# Shaping a minibinder against a BadM/Rrf2 family regulator

The binder covered a mixed surface on a BadM/Rrf2 family transcriptional regulator from Dictyoglomus. At its centre, a strand ran into a short loop offering hydrophobic side chains and exposed backbone, with charged residues on either flank. All structures and binding effects described here were predicted, not measured.

Target sequence: MKLPTRSRYGLRALIYIAKNQKEENPVSVRKIAEAEEIPLRYLERIMRILSQKGYVRAEVGAEGGYYLSMLPENIKILDVVEALEGRINLVDCLHGIKCKRMAYCPTRPLWMEMTKSLKETLAKYTLADFLREEEKIK

Starting minibinder, 67 residues: NYDKDLDKFEKEIKKIIKNSKKFRKEALFLYRMVKRAKRAKKEKKKMVKLAKQNLESLEEMIKKAEQ

Modelled complex:
């Protein structure tokens, strides 16, 4: 079982931007793609979603790029993952879709519990936690 | 008047930078947002709104940390 690639790449991009946004210049999408080993076209799509959701803002100009538009402390990891992947549900019947088996499904309570646990874990973290954790190690 | 609002935000942010070691990094982030908004030629209204929202969020964090 793997965390989806869009979420992994999106989180790497946000962390990179947060660490490299020291000046007023935006962070180049090409630099992010090189540094984080993300295919450029895939990263561009991810960044567009993150911009639409208000985590980053594009700056037009000779080089173009992105900067954070929200304090890292306010960027909840759960919210980023759900922005990129949609609501987290381990099975389709947890999406509120009618399931013929809902009354008969003996394993549905397990998947609900696992989904809740996953969301609770993600909800513990903000982007800032990954910035302070690295400084603490060093 | 967007520049008047930005000057007000900048003044509050500078006070946080001087008075709060704990929130200095967050305040510097907002300072850069305000400077970027001052230079903006397009979408200045949206940038001022973003700066205001983030400053309000930081002030709430500071209030919670004090009590």
């Amino acid at each position: 079982m793997k965390l989806p690639t869009r979420s992994r790449y999106g989180l790497r991009a946000l962390i990179y931007i947060a660490k490299n946004q020291k000046e007023e210049n935006p962070v180049s999408v090409r630099k992010i793609a090189e540094a984080e080993e993300i295919p450029l076209r895939y990263l561009e799509r991810i960044m567009r979603i993150l911009s639409q959701k208000g985590y980053v803002r594009a700056e037009v100009g000779a080089e173009g790029g992105y900067y954070l538009s929200m304090l890292p402390e306010n960027i909840k990891i759960l919210d980023v993952v759900e922005a990129l992947e949609g609501r987290i549900n381990l099975v389709d019947c947890l999406h509120g879709i009618k399931c013929k088996r809902m009354a008969y499904c003996p394993t549905r309570p397990l998947w609900m519990e696992m989904t809740k646990s996953l969301k609770e874990t993600l909800a513990k973290y903000t982007l800032a936690d990954f910035l302070r954790e690295e400084e603490k190690i060093k | 008047n967007y520049d008047k609002d930005l000057d007000k935000f900048e003044k509050e942010i500078k006070k946080i930078i001087k008075n709060s070691k704990k929130f200095r990094k967050e305040a510097l982030f907002l300072y850069r947002m305000v400077k970027r908004a001052k230079r903006a030629k397009k979408e200045k209204k949206k940038m001022v709104k973003l700066a205001k929202q983030n400053l309000e969020s930081l002030e709430e964090m500071i209030k919670k940390a004090e009590q």

The binder's second and third helices faced the target. Each mutant was made from, and compared with, the best design so far, called the reference. Mutated residues always belong to the binder.

## The charged flanks

The first mutant combined Ser20 to Glu, Arg32 to Asp and Glu43 to Gly. Ser20 had no lasting target contact, Arg32 grazed target Gln21 and Lys22, and Glu43 formed a salt bridge with target Arg57. It came out ahead in the prediction and became the reference. Binder Asp32, Lys35 and Arg39 now engaged target Glu23, the last through a salt bridge, while the bridges to target Arg57 and Glu59 disappeared. Closer engagement of the Glu23 loop may have outweighed those losses, although no mutation was isolated.

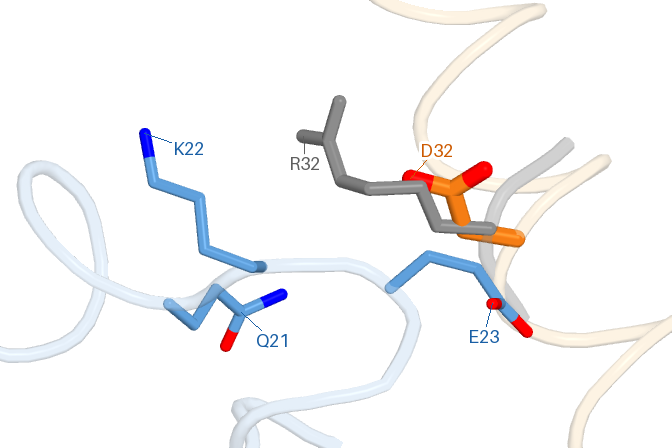
Arg32 to Asp near target Gln21, Lys22 and Glu23, with the old side chain gray, the new one orange and target residues blue. Each close-up shows one of several predicted models, with close polar atoms joined by dashes; the text counts only contacts that most of the models share.

## The central loop's backbone and its surroundings

Next came Glu26 to Gly, Lys35 to Arg and Asn54 to Asp. Glu26 had rested on target Leu71 and Glu73, Lys35 on Glu23, and Asn54 had hydrogen-bonded to the backbone of Ser69 and Leu71. The mutant scored far below the reference and could not be placed reliably. Glycine may have loosened the helix, and aspartate lacks the amide with which asparagine donates hydrogen bonds.

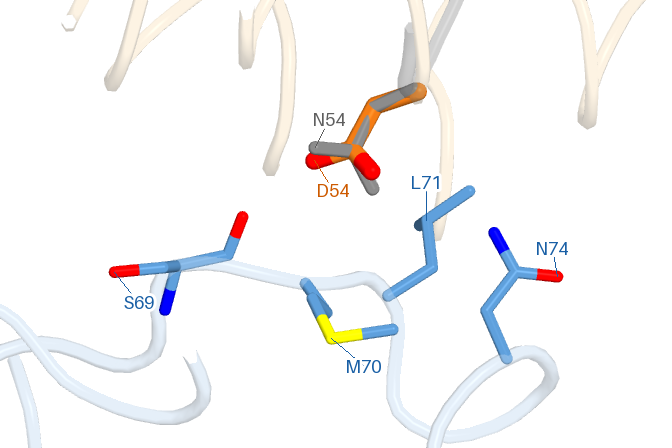
Asn54 to Asp, overlaid on the reference pose, with target Ser69, Met70, Leu71 and Asn74.

Lys35 to Asp and Leu50 to His altered residues lying against target Glu23 and Ser69, respectively. The modelled interaction got much weaker, leaving no dependable arrangement. Aspartate could have repelled Glu23, while a polar ring may have fitted leucine's space poorly.

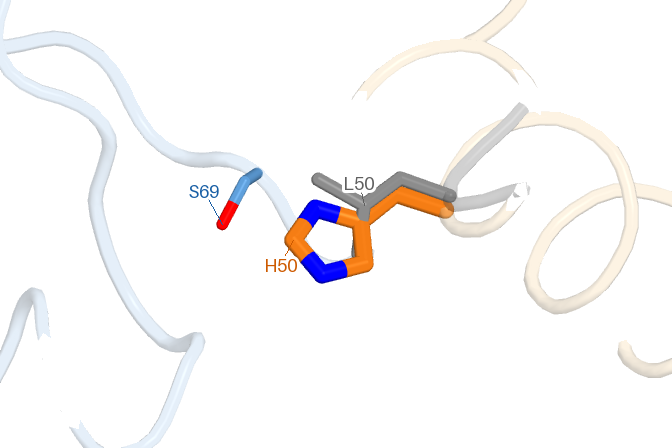
Leu50 to His beside target Ser69.

Lys25 to Arg changed a salt-bridge partner of target Glu135, and the accompanying Asn54 to Val changed the residue bonded to the loop backbone. Together they were expected to hurt badly, and the binder's placement became uncertain. Arginine kept the charge, whereas valine's side chain cannot hydrogen-bond, making position 54 the likelier cause.

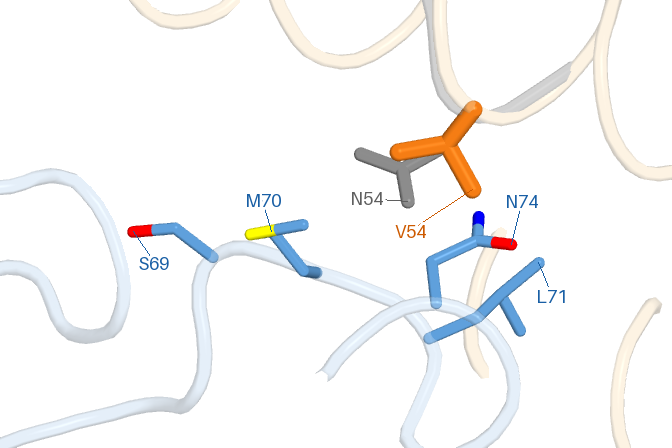
Asn54 to Val, overlaid on the reference pose, with target Ser69, Met70, Leu71 and Asn74.

## The stretch from Tyr67 to Glu73

Met33, which touched target Ser69, was changed to Phe alone. This mutant came out far behind in the prediction. The ring added contact with target Tyr67, but binder Leu50 left Ser69, and Lys35 and Arg39 left Glu23. The rigid side chain apparently gained its contact at its neighbours' expense.

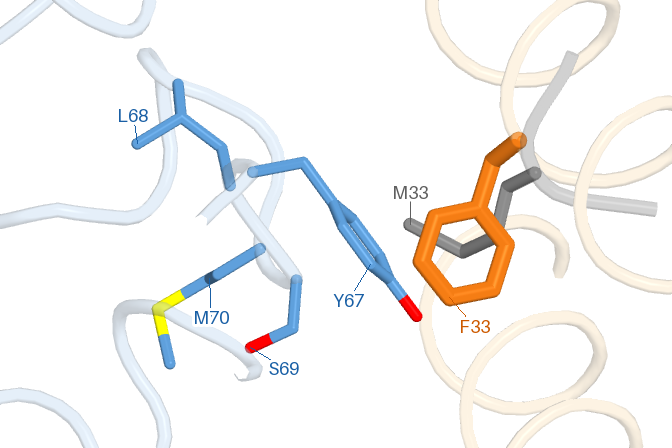
Met33 to Phe with target Tyr67, Leu68, Ser69 and Met70.

Met33 to Phe was then paired with Glu26 to Gln, replacing an acid that lay on target Leu71 and close to the likewise negative Glu73. Predicted affinity was essentially unchanged, so the reference stayed. Gln26 hydrogen-bonded to Glu73, and the Glu23 loop remained engaged, although Leu50 again lost Ser69. Relief of charge repulsion probably offset the ring's cost.

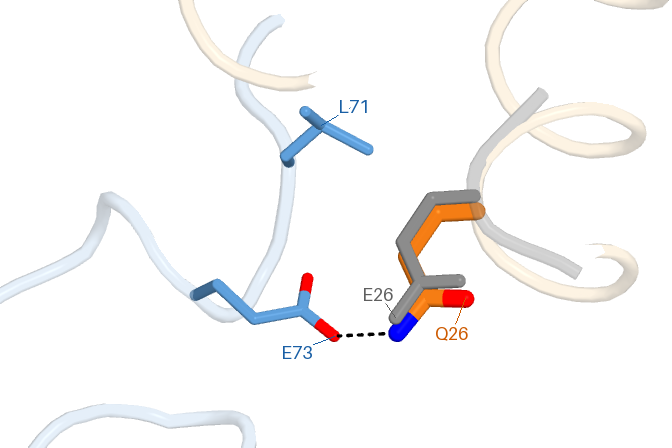
Glu26 to Gln beside target Leu71 and Glu73.

Phe29 to Leu replaced a ring nestled against target Leu68, Met70 and Leu71. It was expected to reduce affinity sharply. Leucine touched Leu71 and Pro72 but missed Leu68 and Met70, suggesting that this patch needed the ring's breadth as well as its hydrophobicity.

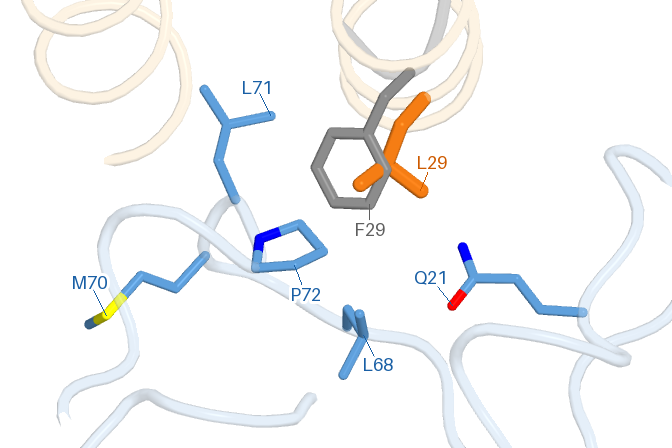
Phe29 to Leu with target Gln21, Leu68, Met70, Leu71 and Pro72.

Another mutant combined Glu26 to Gln, beside target Glu73, and Met33 to Phe, beside Ser69, with Leu28 to Lys, at a position without a regular target partner. It scored about level with the reference and was not kept. Gln26 and Phe33 repeated their earlier contacts, while Lys28 made none that persisted and seemed to matter little.

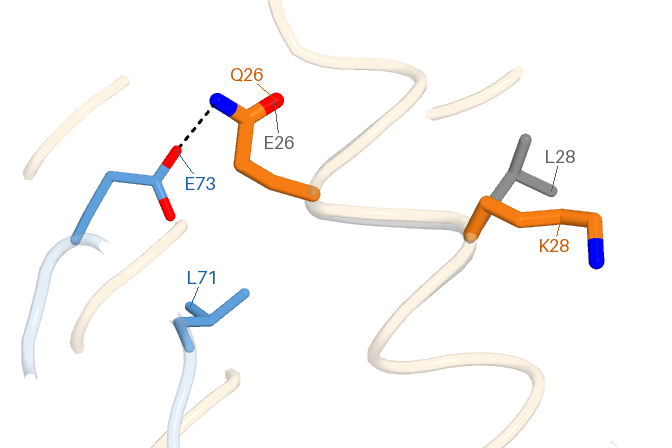
Glu26 to Gln and Leu28 to Lys, with target Leu71 and Glu73.

## The Arg57 strand and the neighbouring contacts

Leu28 to Lys returned alongside Lys46 to Glu, whose original lysine only brushed target Arg57. The modelled interaction got stronger, and both mutations entered the reference. Glu46 formed a salt bridge with Arg57. Since Lys28 stayed off the target and had appeared neutral before, exchanging a like charge for an opposite one was the likelier explanation.

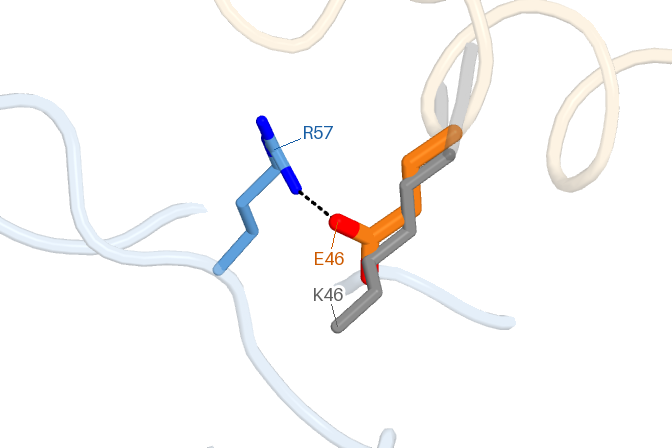
Lys46 to Glu beside target Arg57.

Phe29 to Leu was next joined by Leu50 to Val. In this reference, Phe29 covered target Leu68, Met70, Leu71 and Pro72, while Leu50 met Ser69. The pair scored far below the reference. Val50 retained Ser69, but Leu29 kept only Pro72, again pointing to the missing ring.

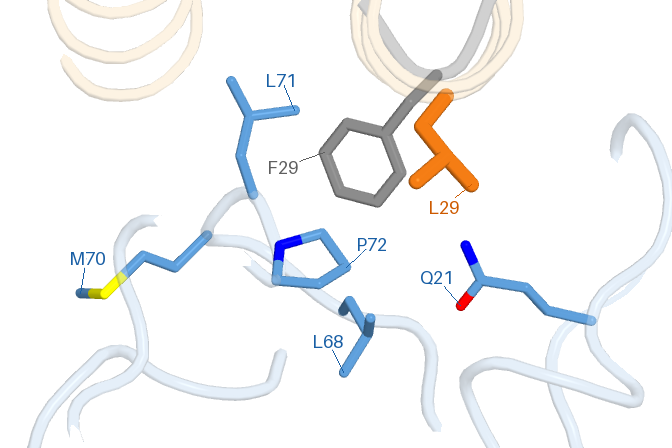
Phe29 to Leu among target Gln21, Leu68, Met70, Leu71 and Pro72.

Met33 to Leu, Ser57 to Tyr and Met61 to Thr changed, respectively, a contact with target Ser69, a hydrogen bond to Asn74 and a contact with Glu73. The combination fell far behind in the prediction, without a trustworthy binding geometry. Tyrosine may have been too bulky for serine's place, but the three effects could not be separated.

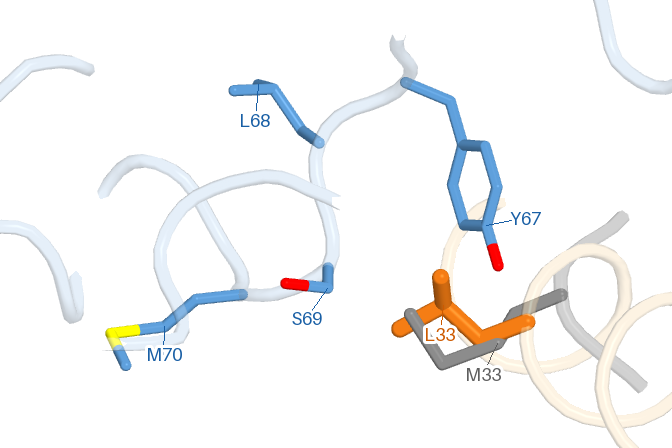
Met33 to Leu with target Tyr67, Leu68, Ser69 and Met70.

Met47 to Arg and Leu58 to Glu put charges where methionine had leaned on target Arg57 and leucine had skimmed Leu71. They were expected to reduce affinity greatly, and no convincing complex emerged. Repulsion between arginines, or a charge beside hydrophobic surface, could have been responsible.

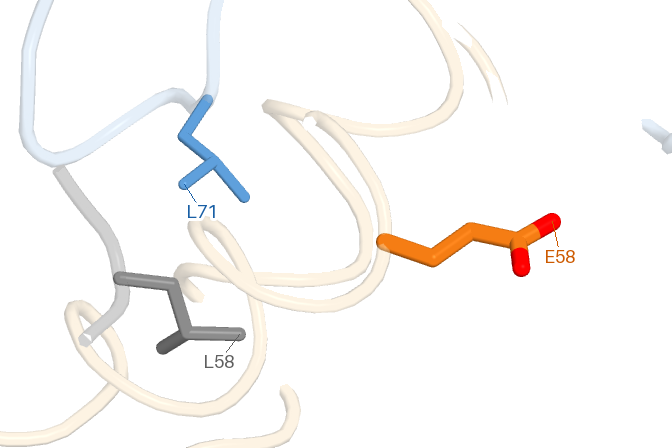
Leu58 to Glu, overlaid on the reference pose, near target Leu71.

## The face of the second helix and its partners on the third

Phe29 to Leu, on the hydrophobic patch, was combined with Arg36 to Met, at a residue resting on target Tyr67. The modelled interaction became far weaker. Met36 touched target Pro26 and Tyr67, Leu29 shifted to Gln21 and Pro72, and binder Lys35 and Arg39 lost Glu23. Removing the ring could have sufficed, so methionine's effect remained unclear.

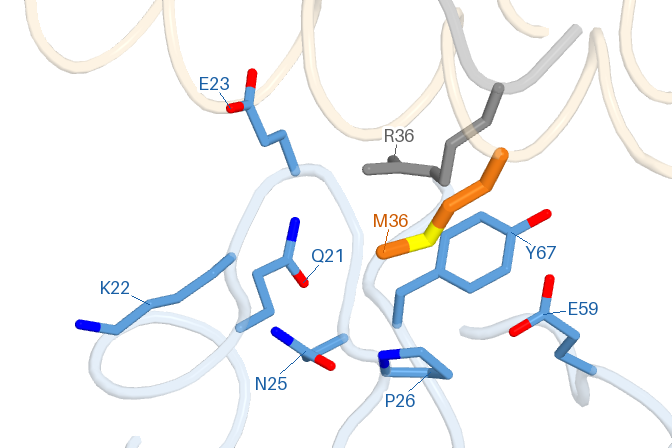
Arg36 to Met with target residues including Glu23, Pro26, Glu59 and Tyr67.

Met33 to Phe and Lys35 to Arg changed the residues against target Ser69 and Glu23. This mutant scored below the reference. Arg35 made a salt bridge with Glu23 and Phe33 reached Tyr67, but binder Asp32 sat close to the like-charged Glu23. Leu50 lost Ser69, as in every Phe33 mutant, which suggested crowding there.

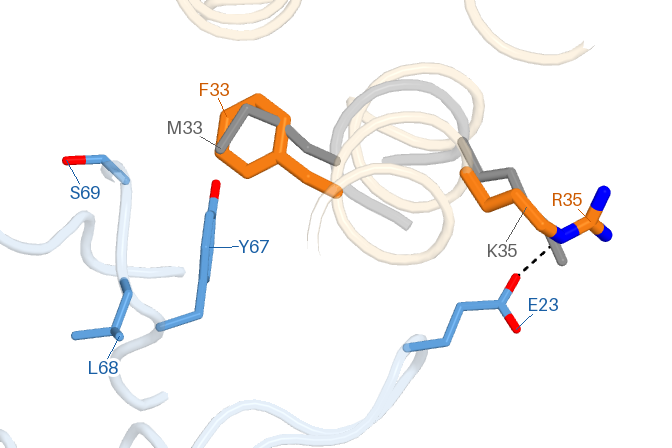
Met33 to Phe and Lys35 to Arg with target Glu23, Tyr67, Leu68 and Ser69.

Phe29 to Met came with Gly43 to Trp and Met47 to Asp. Phe29 had covered the hydrophobic patch, while Gly43 had scarcely reached target Arg57 and Met47 had lain against it. The set was expected to hurt substantially. Asp47 gained a salt bridge to Arg57 and Trp43 added little, but Met29 missed Leu68 and Met70. Lost central packing plausibly outweighed the new charge pair.

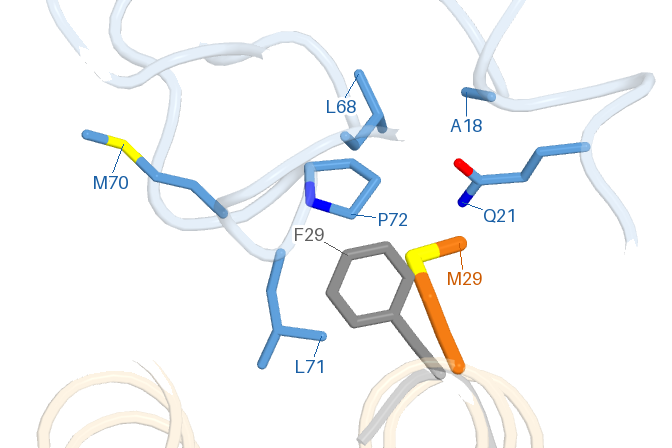
Phe29 to Met with target Ala18, Gln21, Leu68, Met70, Leu71 and Pro72.

Phe29 to Tyr, Met47 to Phe and Met61 to Val altered contacts with the target's hydrophobic patch, Arg57 and Glu73, respectively. The prediction put this mutant far behind and gave it no reliable position. Tyrosine's hydroxyl may have suited the patch poorly, but there were no contacts to confirm this or clear the other mutations.

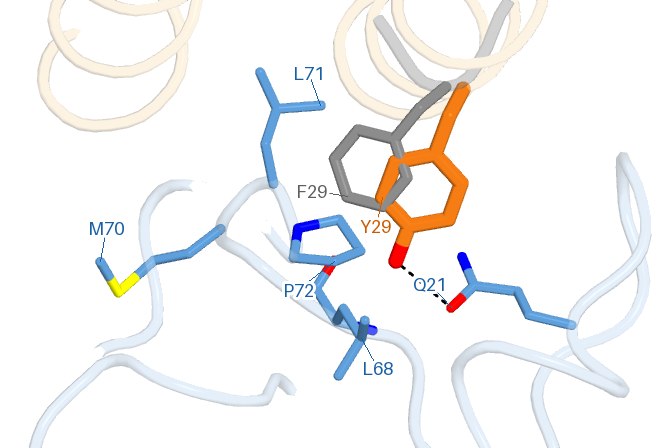
Phe29 to Tyr with target Gln21, Leu68, Met70, Leu71 and Pro72.

Glu26 to Gln was then made alone, at the acid touching target Leu71 and Glu73. It was expected to enhance affinity and was carried forward. Glutamine preserved both contacts and added a hydrogen bond to Glu73. A neutral amide of similar size probably removed repulsion without disturbing the fit.

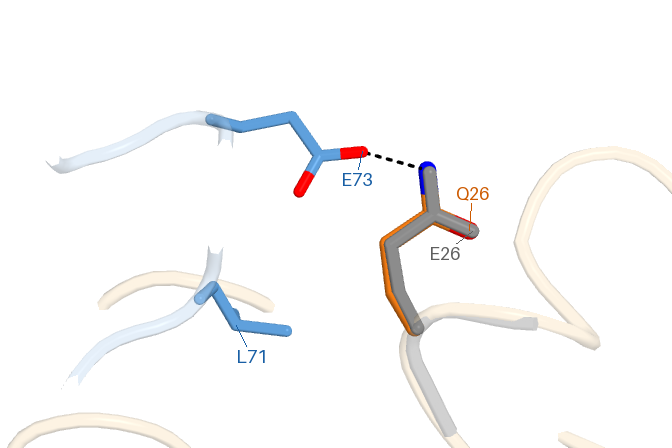
Glu26 to Gln with target Leu71 and Glu73.

Phe29 to Met and Ser57 to Gln changed the ring on target Leu68, Met70 and Leu71 and the hydrogen-bond partner of Asn74. The mutant scored far below the new reference. Gln57 still bonded to Asn74 and also lay against it, whereas Met29 lost Met70, the more likely source of the decline.

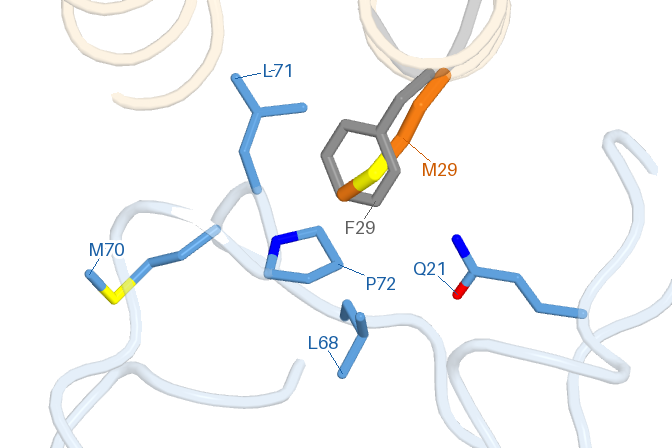
Phe29 to Met with target Gln21, Leu68, Met70, Leu71 and Pro72.

## The whole interface

The best design carried Ser20 to Glu, Glu26 to Gln, Leu28 to Lys, Arg32 to Asp, Glu43 to Gly and Lys46 to Glu. It came out far ahead of the start in the prediction, with a confidently modelled interface.

Final sequence: NYDKDLDKFEKEIKKIIKNEKKFRKQAKFLYDMVKRAKRAKKGKKEMVKLAKQNLESLEEMIKKAEQ

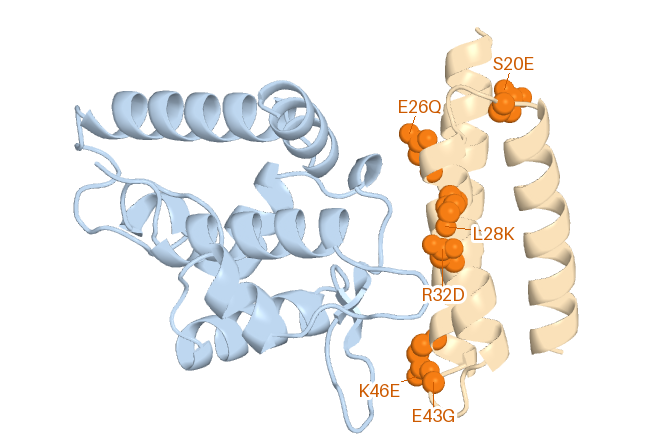
The final complex, with the target pale blue, the binder pale orange and side chains that differ from the start as orange spheres.

The predictions favoured a binder with phenylalanine at position 29, spanning target Leu68, Met70 and Leu71, and a neutral amide at 26 beside Glu73. Around target Ser69, they preferred flexible Met33 to an aromatic ring. Combined mutants gave less direct support for Leu50 on Ser69, Asn54 on the loop backbone, Ser57 on Asn74, and Met47 and Met61 on Arg57 and Glu73.

On the flanks, they favoured basic residues at 35 and 39 near target Glu23 and probably an acid at 46 near Arg57, although that salt bridge was not among the final model's contacts. They argued against replacing Phe29, giving up the amide at 54, or adding peripheral contacts at the expense of central packing.